The target is the minor tail protein.

Target sequence: MKITAEPRSDQWNADDFTSGPRTFTVAGVTDGTAEQKYDIQLVEGEGRAWRPPLTMIRVLIAAWGDESKAWIGRRVTLYQDPTVRFGRDVIGGIRISHLSHIDKPLNVKVTTTRGKREPVTVQPLKEPAPAPKPAANTIPDDVKANTERAVAEGTIDQYIAWLNENNAPDYIVDYVIERKRA

Starting binder sequence: SGILARIVLRRLKRFEEEGLAYSEEFNEYLRKAALYFTEEEVKRMMENSPYKKYLMVLLGFVRANQ

Predicted complex (target, then binder):
């Protein structure tokens, strides 16, 4: 086995951010190791995971909650902390500067390696503005009737294909797909 | 299923054209859509797709449902 001093290429490392911060979209969360409990998959991550320390996990939980399904599709800006200490404070990890889906700056106190509580401030990352929501959509009675007939006749896939080809509104197509699944 | 894949890809195209990729509406759509696909189906959709980056979010929701 050839031995190398290079860091693992299957993860993002702090030195990857020497050219500045980078923004990523969360694609998933999987189990890590005892020391780095979670691997965070990133859309823009080039197949490399982010393996945050518990301090950064606590920031994510404070921002987005403790259910990792809610993190998928949300965005994070990561950077290398420019303050490096000689031997007494370990600061050289990847840190969070911005998170989507927070309305105002988030202030979190985290316990450092030396047991000292340090403030971490995370800024909002602006997400695309949602369009104004229309009034609640009602499924027309003829669509309900046609859907039930298609179920009874075993032709629901043909009905869905017809709706899609005729540019039926998305909420109509979704209704029929959900009925197919039931 | 080929029809559901075509529906998802068409809607992703509309989200992108409207500047709404990664919006809450976009994420919610893919979270719900994930109920209708296997991991293998999403991986097949991703091959040579211009929407691979968006389909990675769909794949994430599919895996989270397992």
């Amino acid at each position: 086995m050839k031995i190398t001093a290079e860091p693992r290429s299957d993860q993002w490392n702090a030195d990857d951010f020497t050219s500045g911060p980078r923004t990523f979209t969360v694609a998933g969360v999987t189990d890590g190791t005892a020391e780095q409990k979670y691997d965070i998959q990133l859309v823009e991550g080039e197949g490399r995971a982010w393996r945050p320390p518990l301090t950064m996990i606590r920031v994510l939980i404070a921002a987005w909650g403790d259910e990792s399904k809610a993190w998928i599709g949300r965005r994070v800006t990561l950077y290398q902390d420019p303050t490096v200490r000689f031997g007494r404070d370990v600061i050289g990890g990847i840190r969070i500067s911005h998170l989507s889906h927070i309305d105002k700056p988030l202030n979190v106190k985290v316990t450092t390696t030396r047991g000292k509580r340090e403030p971490v401030t995370v800024q909002p990352l602006k997400e695309p503005a949602p369009a104004p929501k229309p009034a609640a959509n009602t499924i027309p009675d003829d669509v309900k009737a046609n859907t039930e007939r298609a179920v009874a006749e075993g032709t629901i896939d043909q009905y869905i294909a017809w709706l899609n080809e005729n540019n039926a509104p998305d909420y109509i197509v979704d209704y029929v797909i959900e009925r197919k699944r039931a | 299923s080929g029809i559901l894949a075509r529906i998802v890809l068409r809607r992703l195209k509309r989200f992108e054209e409207e500047g709404l990729a990664y919006s809450e509406e976009f994420n919610e759509y893919l979270r719900k859509a994930a109920l209708y696909f296997t991991e293998e189906e999403v991986k097949r959709m991703m091959e040579n797709s211009p929407y691979k980056k968006y389909l990675m979010v769909l794949l994430g929701f599919v895996r989270a449902n397992q």

Every structure and binding outcome described here is a computed prediction, and none has been measured.

Following p.Phe61Met, the binder is predicted to bind much more tightly than the starting design. Phe61, in its fourth helix, packs against the target's Ile72, and methionine keeps that contact. A flexible, unbranched chain may settle against the isoleucine more easily than a rigid ring, although the contacts do not explain so large a gain. This mutant becomes the baseline.

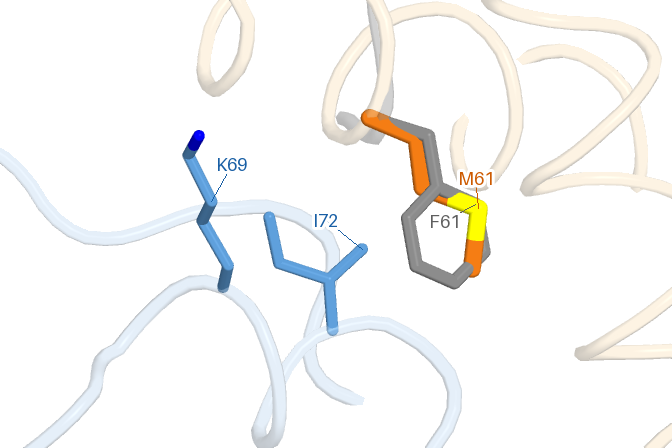
The p.Phe61Met site beside target Lys69 and Ile72, with the old side chain in gray, the new one in orange and target residues in blue. In every panel, a dashed line is a polar contact in that particular model; the text goes by what most predictions agree on, which may be fewer bonds.

Judged against the baseline, the mutant combining p.Ile3Val and p.Asn27Glu has a looser predicted hold. Valine preserves the first helix's packing on target Ile160 and Ala161. Glu27, in the second helix, gives up asparagine's packing and backbone hydrogen bond at target Gly73 and bonds to target His101, which the binder's Glu24 releases. New bonds from binder Arg31 to the target backbone at Lys69, Ala70 and Ile72 evidently do not compensate. Neither mutation can be blamed alone, and both are dropped.

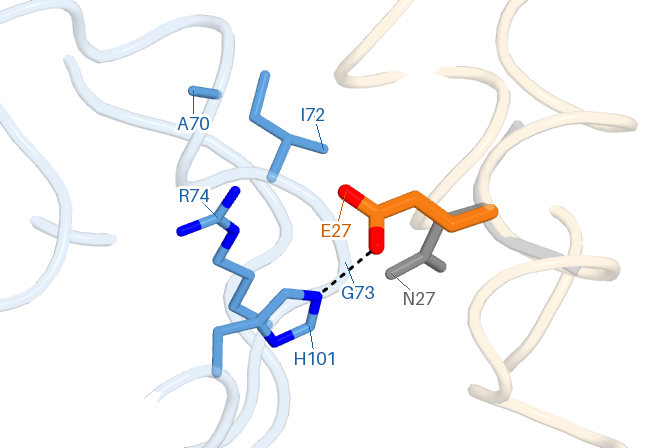
The p.Asn27Glu site with target Ala70, Ile72, Gly73, Arg74 and His101.

The predicted affinity of the p.Tyr29Phe mutant probably stays level with the baseline. Tyr29, in the second helix, only grazes target Asp174, and phenylalanine makes no lasting contact, so the hydroxyl seems dispensable. Binder Ile7 also leaves target Val173 and Ile177 at no apparent cost. The baseline is unchanged.

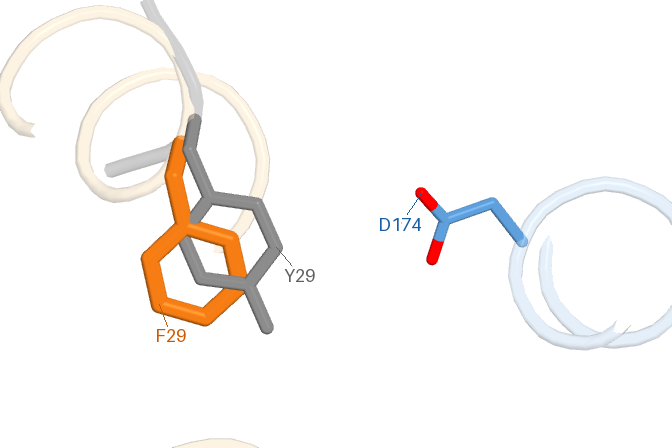
The p.Tyr29Phe site with target Asp174.

The p.Arg14Gln mutant looks, in prediction, like a worse binder than the baseline. Arg14, in the first helix, forms a salt bridge with target Asp170, which the shorter, neutral glutamine cannot replace. Along the same helix, Ile3 loses target Ala161, Leu4 loses target Ile177, and Arg10 loses its bond to the backbone of target Asn164. The bridge may therefore help seat the whole helix, and arginine stays.

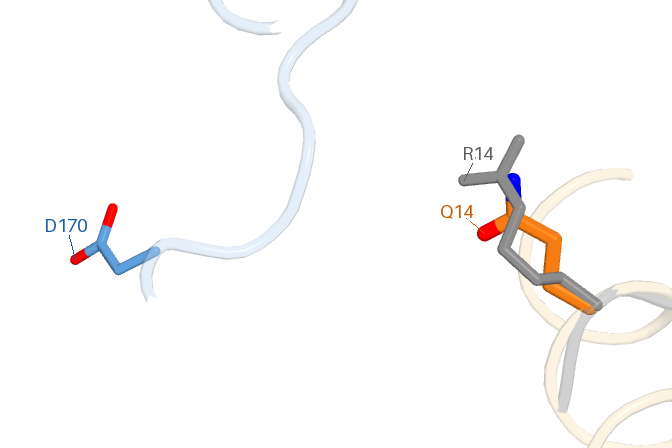
The p.Arg14Gln site with target Asp170.

When p.Tyr22Ala and p.Ser23Ala enter the binder together, predicted affinity falls sharply. In the loop after the first helix, Tyr22 rests on target Thr25 and Arg75, and Ser23 on target Pro128. Ala22 touches target Glu127 instead, while Ala23 finds no steady partner. Removing the ring's broad surface is a plausible cause, but the pair cannot be separated here, and neither is kept.

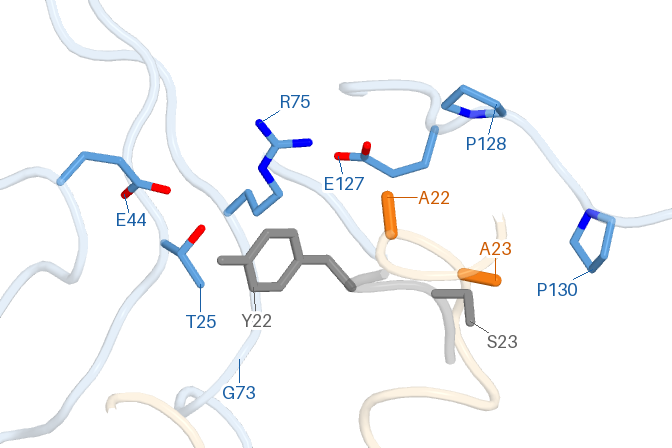
The p.Tyr22Ala and p.Ser23Ala sites with target Thr25, Arg75, Glu127 and Pro128.

Relative to the baseline, the mutant carrying p.Tyr22Thr and p.Met61Leu is expected to bind worse. Thr22 still meets target Arg75 and picks up Pro128, but loses Thr25, while Leu61 packs on target Ile72 as methionine does. Binder Ile3 gains target Asn164, and Ile7 leaves target Val173 and Ile177. The altered loop packing is the likelier cause, though it is not isolated. The pair is set aside.

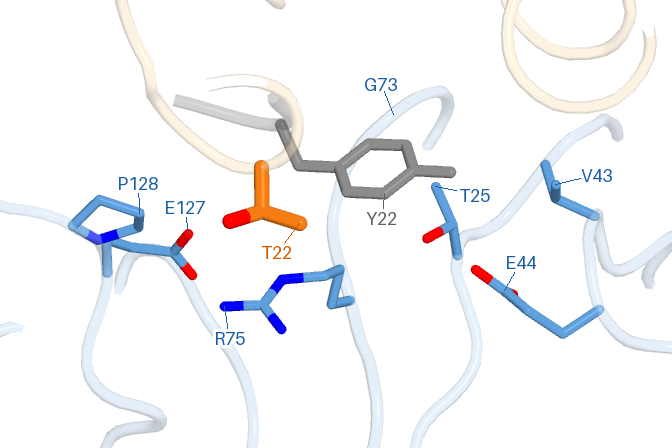
The p.Tyr22Thr site with target Thr25, Arg75 and Pro128.

Following p.Met56Gln, the binder is predicted to bind less tightly than the baseline. Both side chains pack from the fourth helix onto target Val43. A valine offers an amide no side-chain hydrogen bond, so the polar replacement presumably suits this spot less well despite its similar length. Methionine is retained.

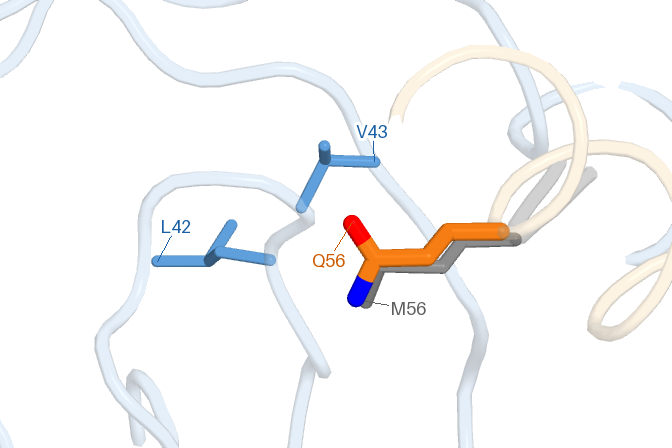
The p.Met56Gln site with target Leu42 and Val43.

Against the baseline, the modelled hold of the p.Tyr22Lys mutant is far looser. No reliable bound arrangement emerges, so its contacts cannot be read. Lysine removes the ring that lies on target Thr25 and Arg75 and could bring a positive charge close to that arginine. Since alanine and threonine also appear in poorer mutants, the common thread seems to be loss of the aromatic ring, and Tyr22 stays.

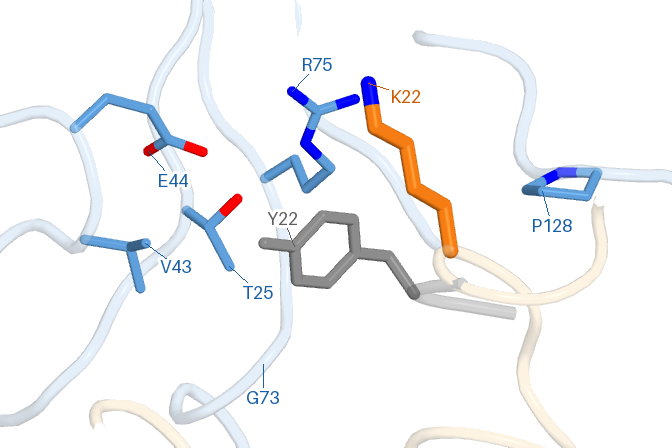
The p.Tyr22Lys mutant laid onto the baseline's pose, with target Thr25, Glu44 and Arg75.

The computed affinity of the p.Arg31Lys mutant probably sinks below the baseline. Arg31, in the second helix, lies near the like charge of target Arg74, whereas lysine has no stable target contact. Binder Leu20 gains target Ala129, but Val57 loses target Gly73. Escaping a repulsion might be expected to help, so the contacts leave this result largely unexplained. Arginine remains.

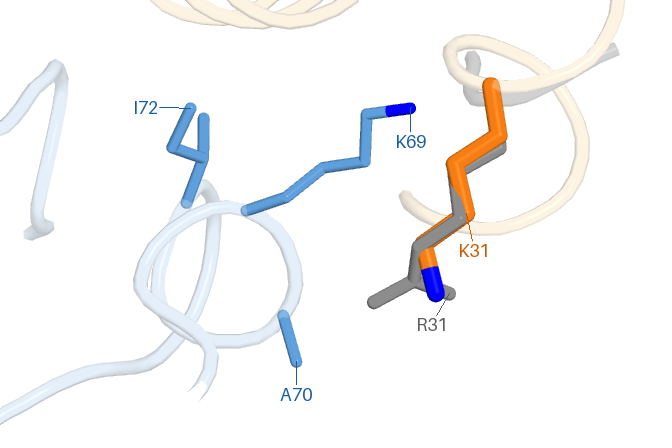
The p.Arg31Lys site with target Lys69, Ala70 and Ile72.

The p.Leu20Val mutant is modelled as neither a better nor a worse binder than the baseline. Leu20, in the binder's loop, brushes target Pro128 and Ala129, and valine packs on Pro128. Either aliphatic side chain seems adequate here, and the mutation is not adopted.

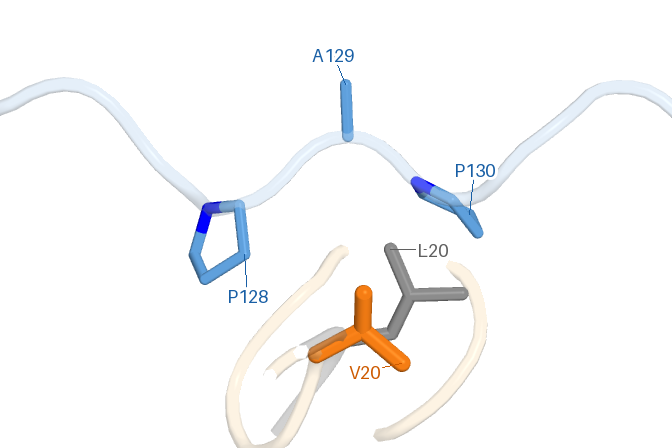
The p.Leu20Val site with target Pro128, Ala129 and Pro130.

With p.Glu25Gln in the binder, predicted affinity rises. Glu25, early in the second helix, has no steady partner, whereas glutamine packs on target Pro130. A neutral amide is probably easier than a carboxylate to draw out of water and lay against a proline. The gain comes even though binder Ile7 loses target Val173 and Ile177, and this mutant becomes the baseline.

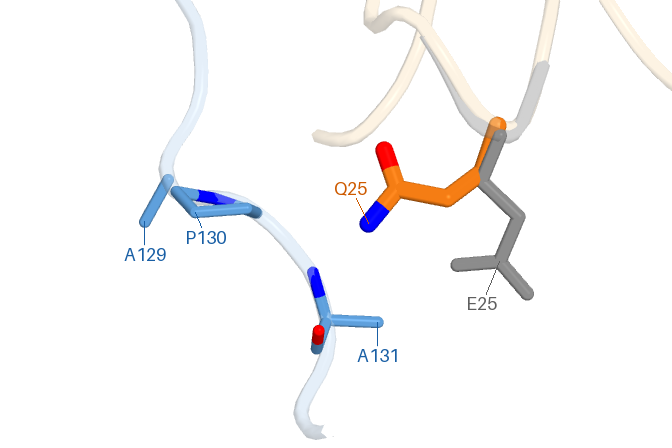
The p.Glu25Gln site with target Ala129, Pro130 and Ala131.

Relative to this baseline, p.Arg11Lys is expected to bind far worse. Arg11, in the first helix, packs on target Asp170 and forms salt bridges with both Asp170 and Asp174. Lysine keeps only the bridge to Asp174, although binder Ile7 regains target Ile177. Charge alone appears insufficient, presumably because spanning the aspartates takes arginine's broad guanidinium group. The mutation is discarded.

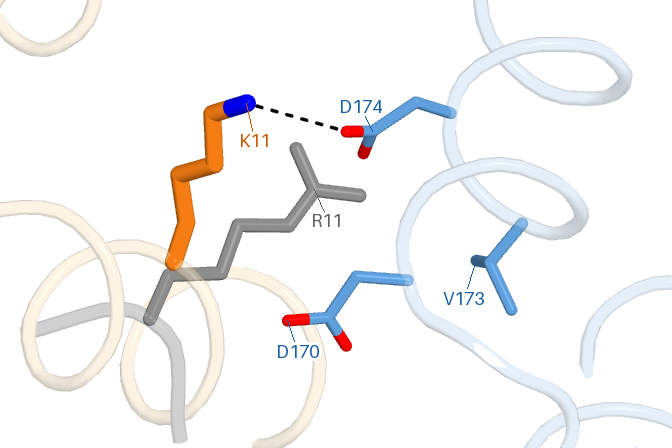
The p.Arg11Lys site with target Asp170, Val173 and Asp174.

Following p.Leu20Val, now in the Gln25 background, the binder is predicted to bind about as tightly as the baseline. Valine, like leucine, only skims target Pro128 and Ala129. Binder Arg10 loses its hydrogen bond to target Asn167 and Gln25 slips off target Pro130, which cautions against crediting glutamine's benefit to that packing alone. Leucine again stays.

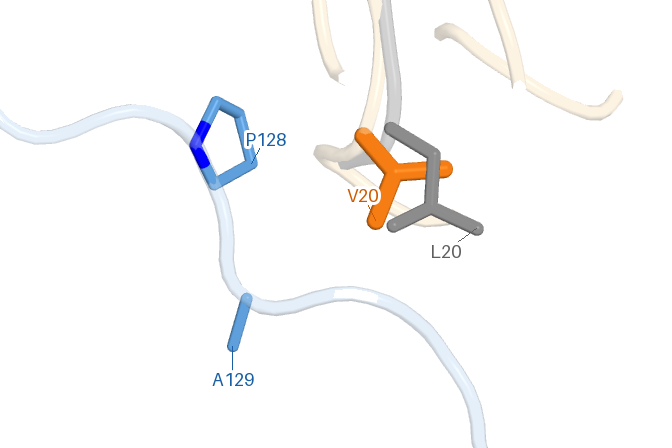
The p.Leu20Val site in the Gln25 background, with target Pro128 and Ala129.

Judged against the baseline, the p.Arg14Tyr mutant has a much looser predicted hold. The salt bridge to target Asp170 dwindles to a glancing touch, and added packing of binder Ile7 on target Ile160, Val173 and Ile177 does not make up the difference. Glutamine and tyrosine both lack a positive charge, which suggests that this position needs one. Arg14 is kept.

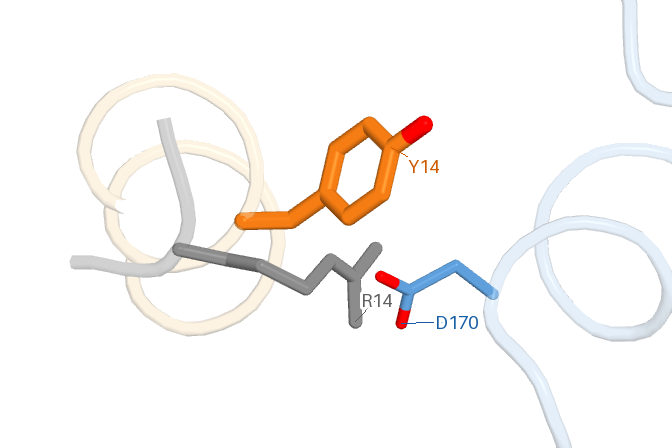
The p.Arg14Tyr site with target Asp170.

The predicted affinity of the mutant combining p.Tyr36Asp and p.Met61Leu probably rises above the baseline. Tyr36, in the second helix, packs on target Ile177 and Arg181, and aspartate trades this for a salt bridge with Arg181. Leu61 maintains the packing on target Ile72. Binder Leu4 also gains target Ile160, Leu20 gains target Ala131, and the backbone of binder Lys32 bonds to Arg181. The charge pairing is an attractive explanation, but neither mutation is tested alone. Both enter the baseline.

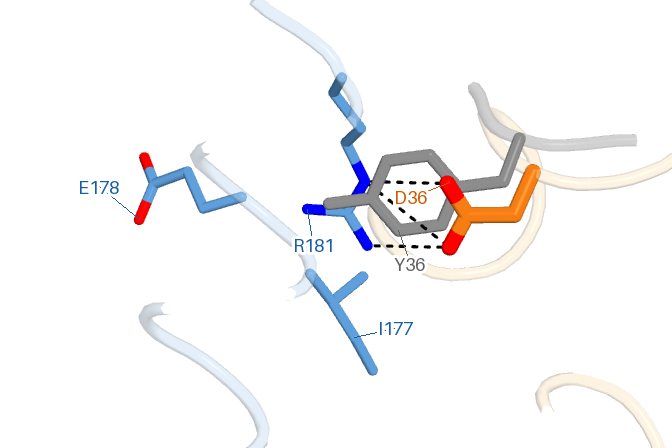
The p.Tyr36Asp site with target Ile177, Glu178 and Arg181.

The p.Lys53Ala mutant looks, by computation, like a worse binder than the new baseline. Lysine and alanine alike make only marginal contact from the fourth helix to target Val43, while the mutant's Leu20 loses target Ala131. The local contacts do not account for the decline, and lysine stays.

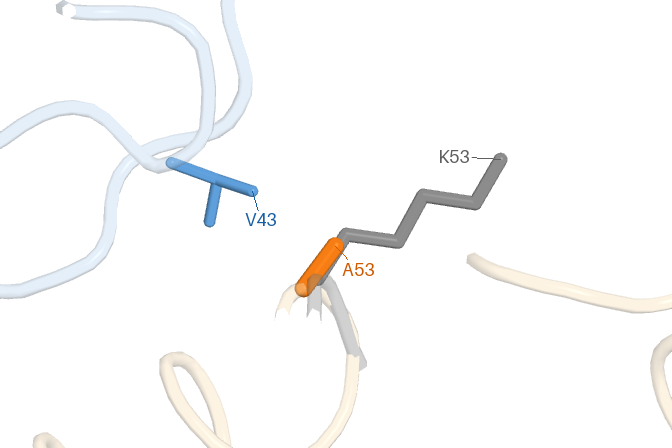
The p.Lys53Ala site with target Val43.

When p.Lys53Trp is introduced, predicted affinity falls steeply. Lysine's light touch on target Val43 gives way to a complex that cannot be modelled with confidence. The bulky ring may crowd the interface, but the decline with alanine suggests that lysine's charge or flexibility also matters. The baseline stands.

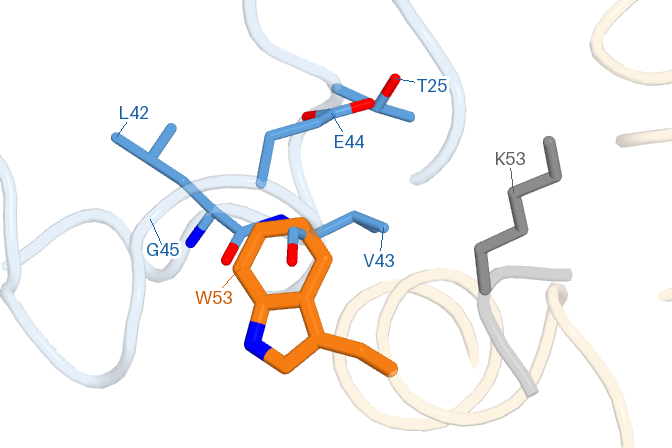
The p.Lys53Trp mutant laid onto the baseline's pose, with target Val43, Glu44 and Gly45.

Relative to the baseline, p.Gly60Met is expected to bind far worse. Gly60, in the fourth helix, just reaches target Ala27 and Ile72, and methionine packs on both. However, binder Asn27 loses its bond to the backbone of target Gly73, Val57 loses target Ile72, and Leu20 loses target Ala131. The added side chain probably wedges apart surfaces that glycine lets approach closely, and it is not kept.

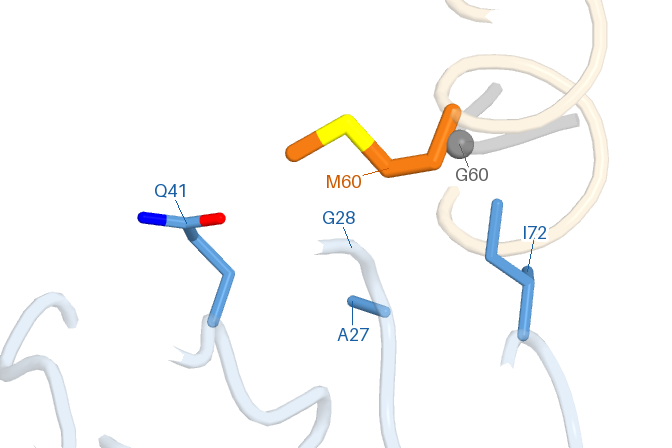
The p.Gly60Met site with target Ala27 and Ile72.

The best design overall carries p.Glu25Gln, p.Tyr36Asp and p.Phe61Leu, the last reached by way of methionine. It is predicted to bind far better than the starting design, with a confidently modelled interface.

Final binder sequence: SGILARIVLRRLKRFEEEGLAYSEQFNEYLRKAALDFTEEEVKRMMENSPYKKYLMVLLGLVRANQ

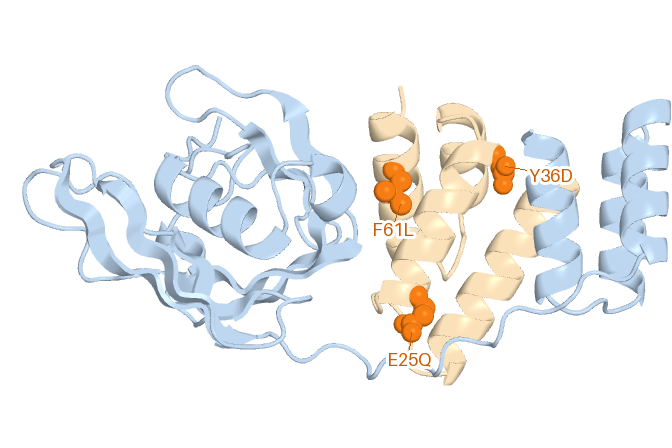
The whole final complex, with the target in pale blue, the binder in pale orange and the side chains that differ from the start as orange spheres.

Against this target, the predictions favor arginines at binder positions 11 and 14, facing target Asp170 and Asp174, and tyrosine at 22, lying on target Thr25 and Arg75. They favor neutral glutamine at 25 near target Pro130 and, with less certainty because they come from paired mutations, asparagine at 27 against target Gly73 and aspartate at 36 opposite target Arg181. In the fourth helix, they favor methionine at 56 on target Val43, methionine or leucine at 61 on target Ile72, and glycine at 60. Arg31 and Lys53 are preferred for less evident reasons, while positions 20 and 29 tolerate the conservative changes tried.

The predictions argue against shortening or neutralizing the arginines that face the aspartates, removing the ring at 22, placing a polar group at 56, and adding bulk at 53 or 60. Extra hydrophobic packing does not appear to repay the loss of a well-placed salt bridge or a close fit.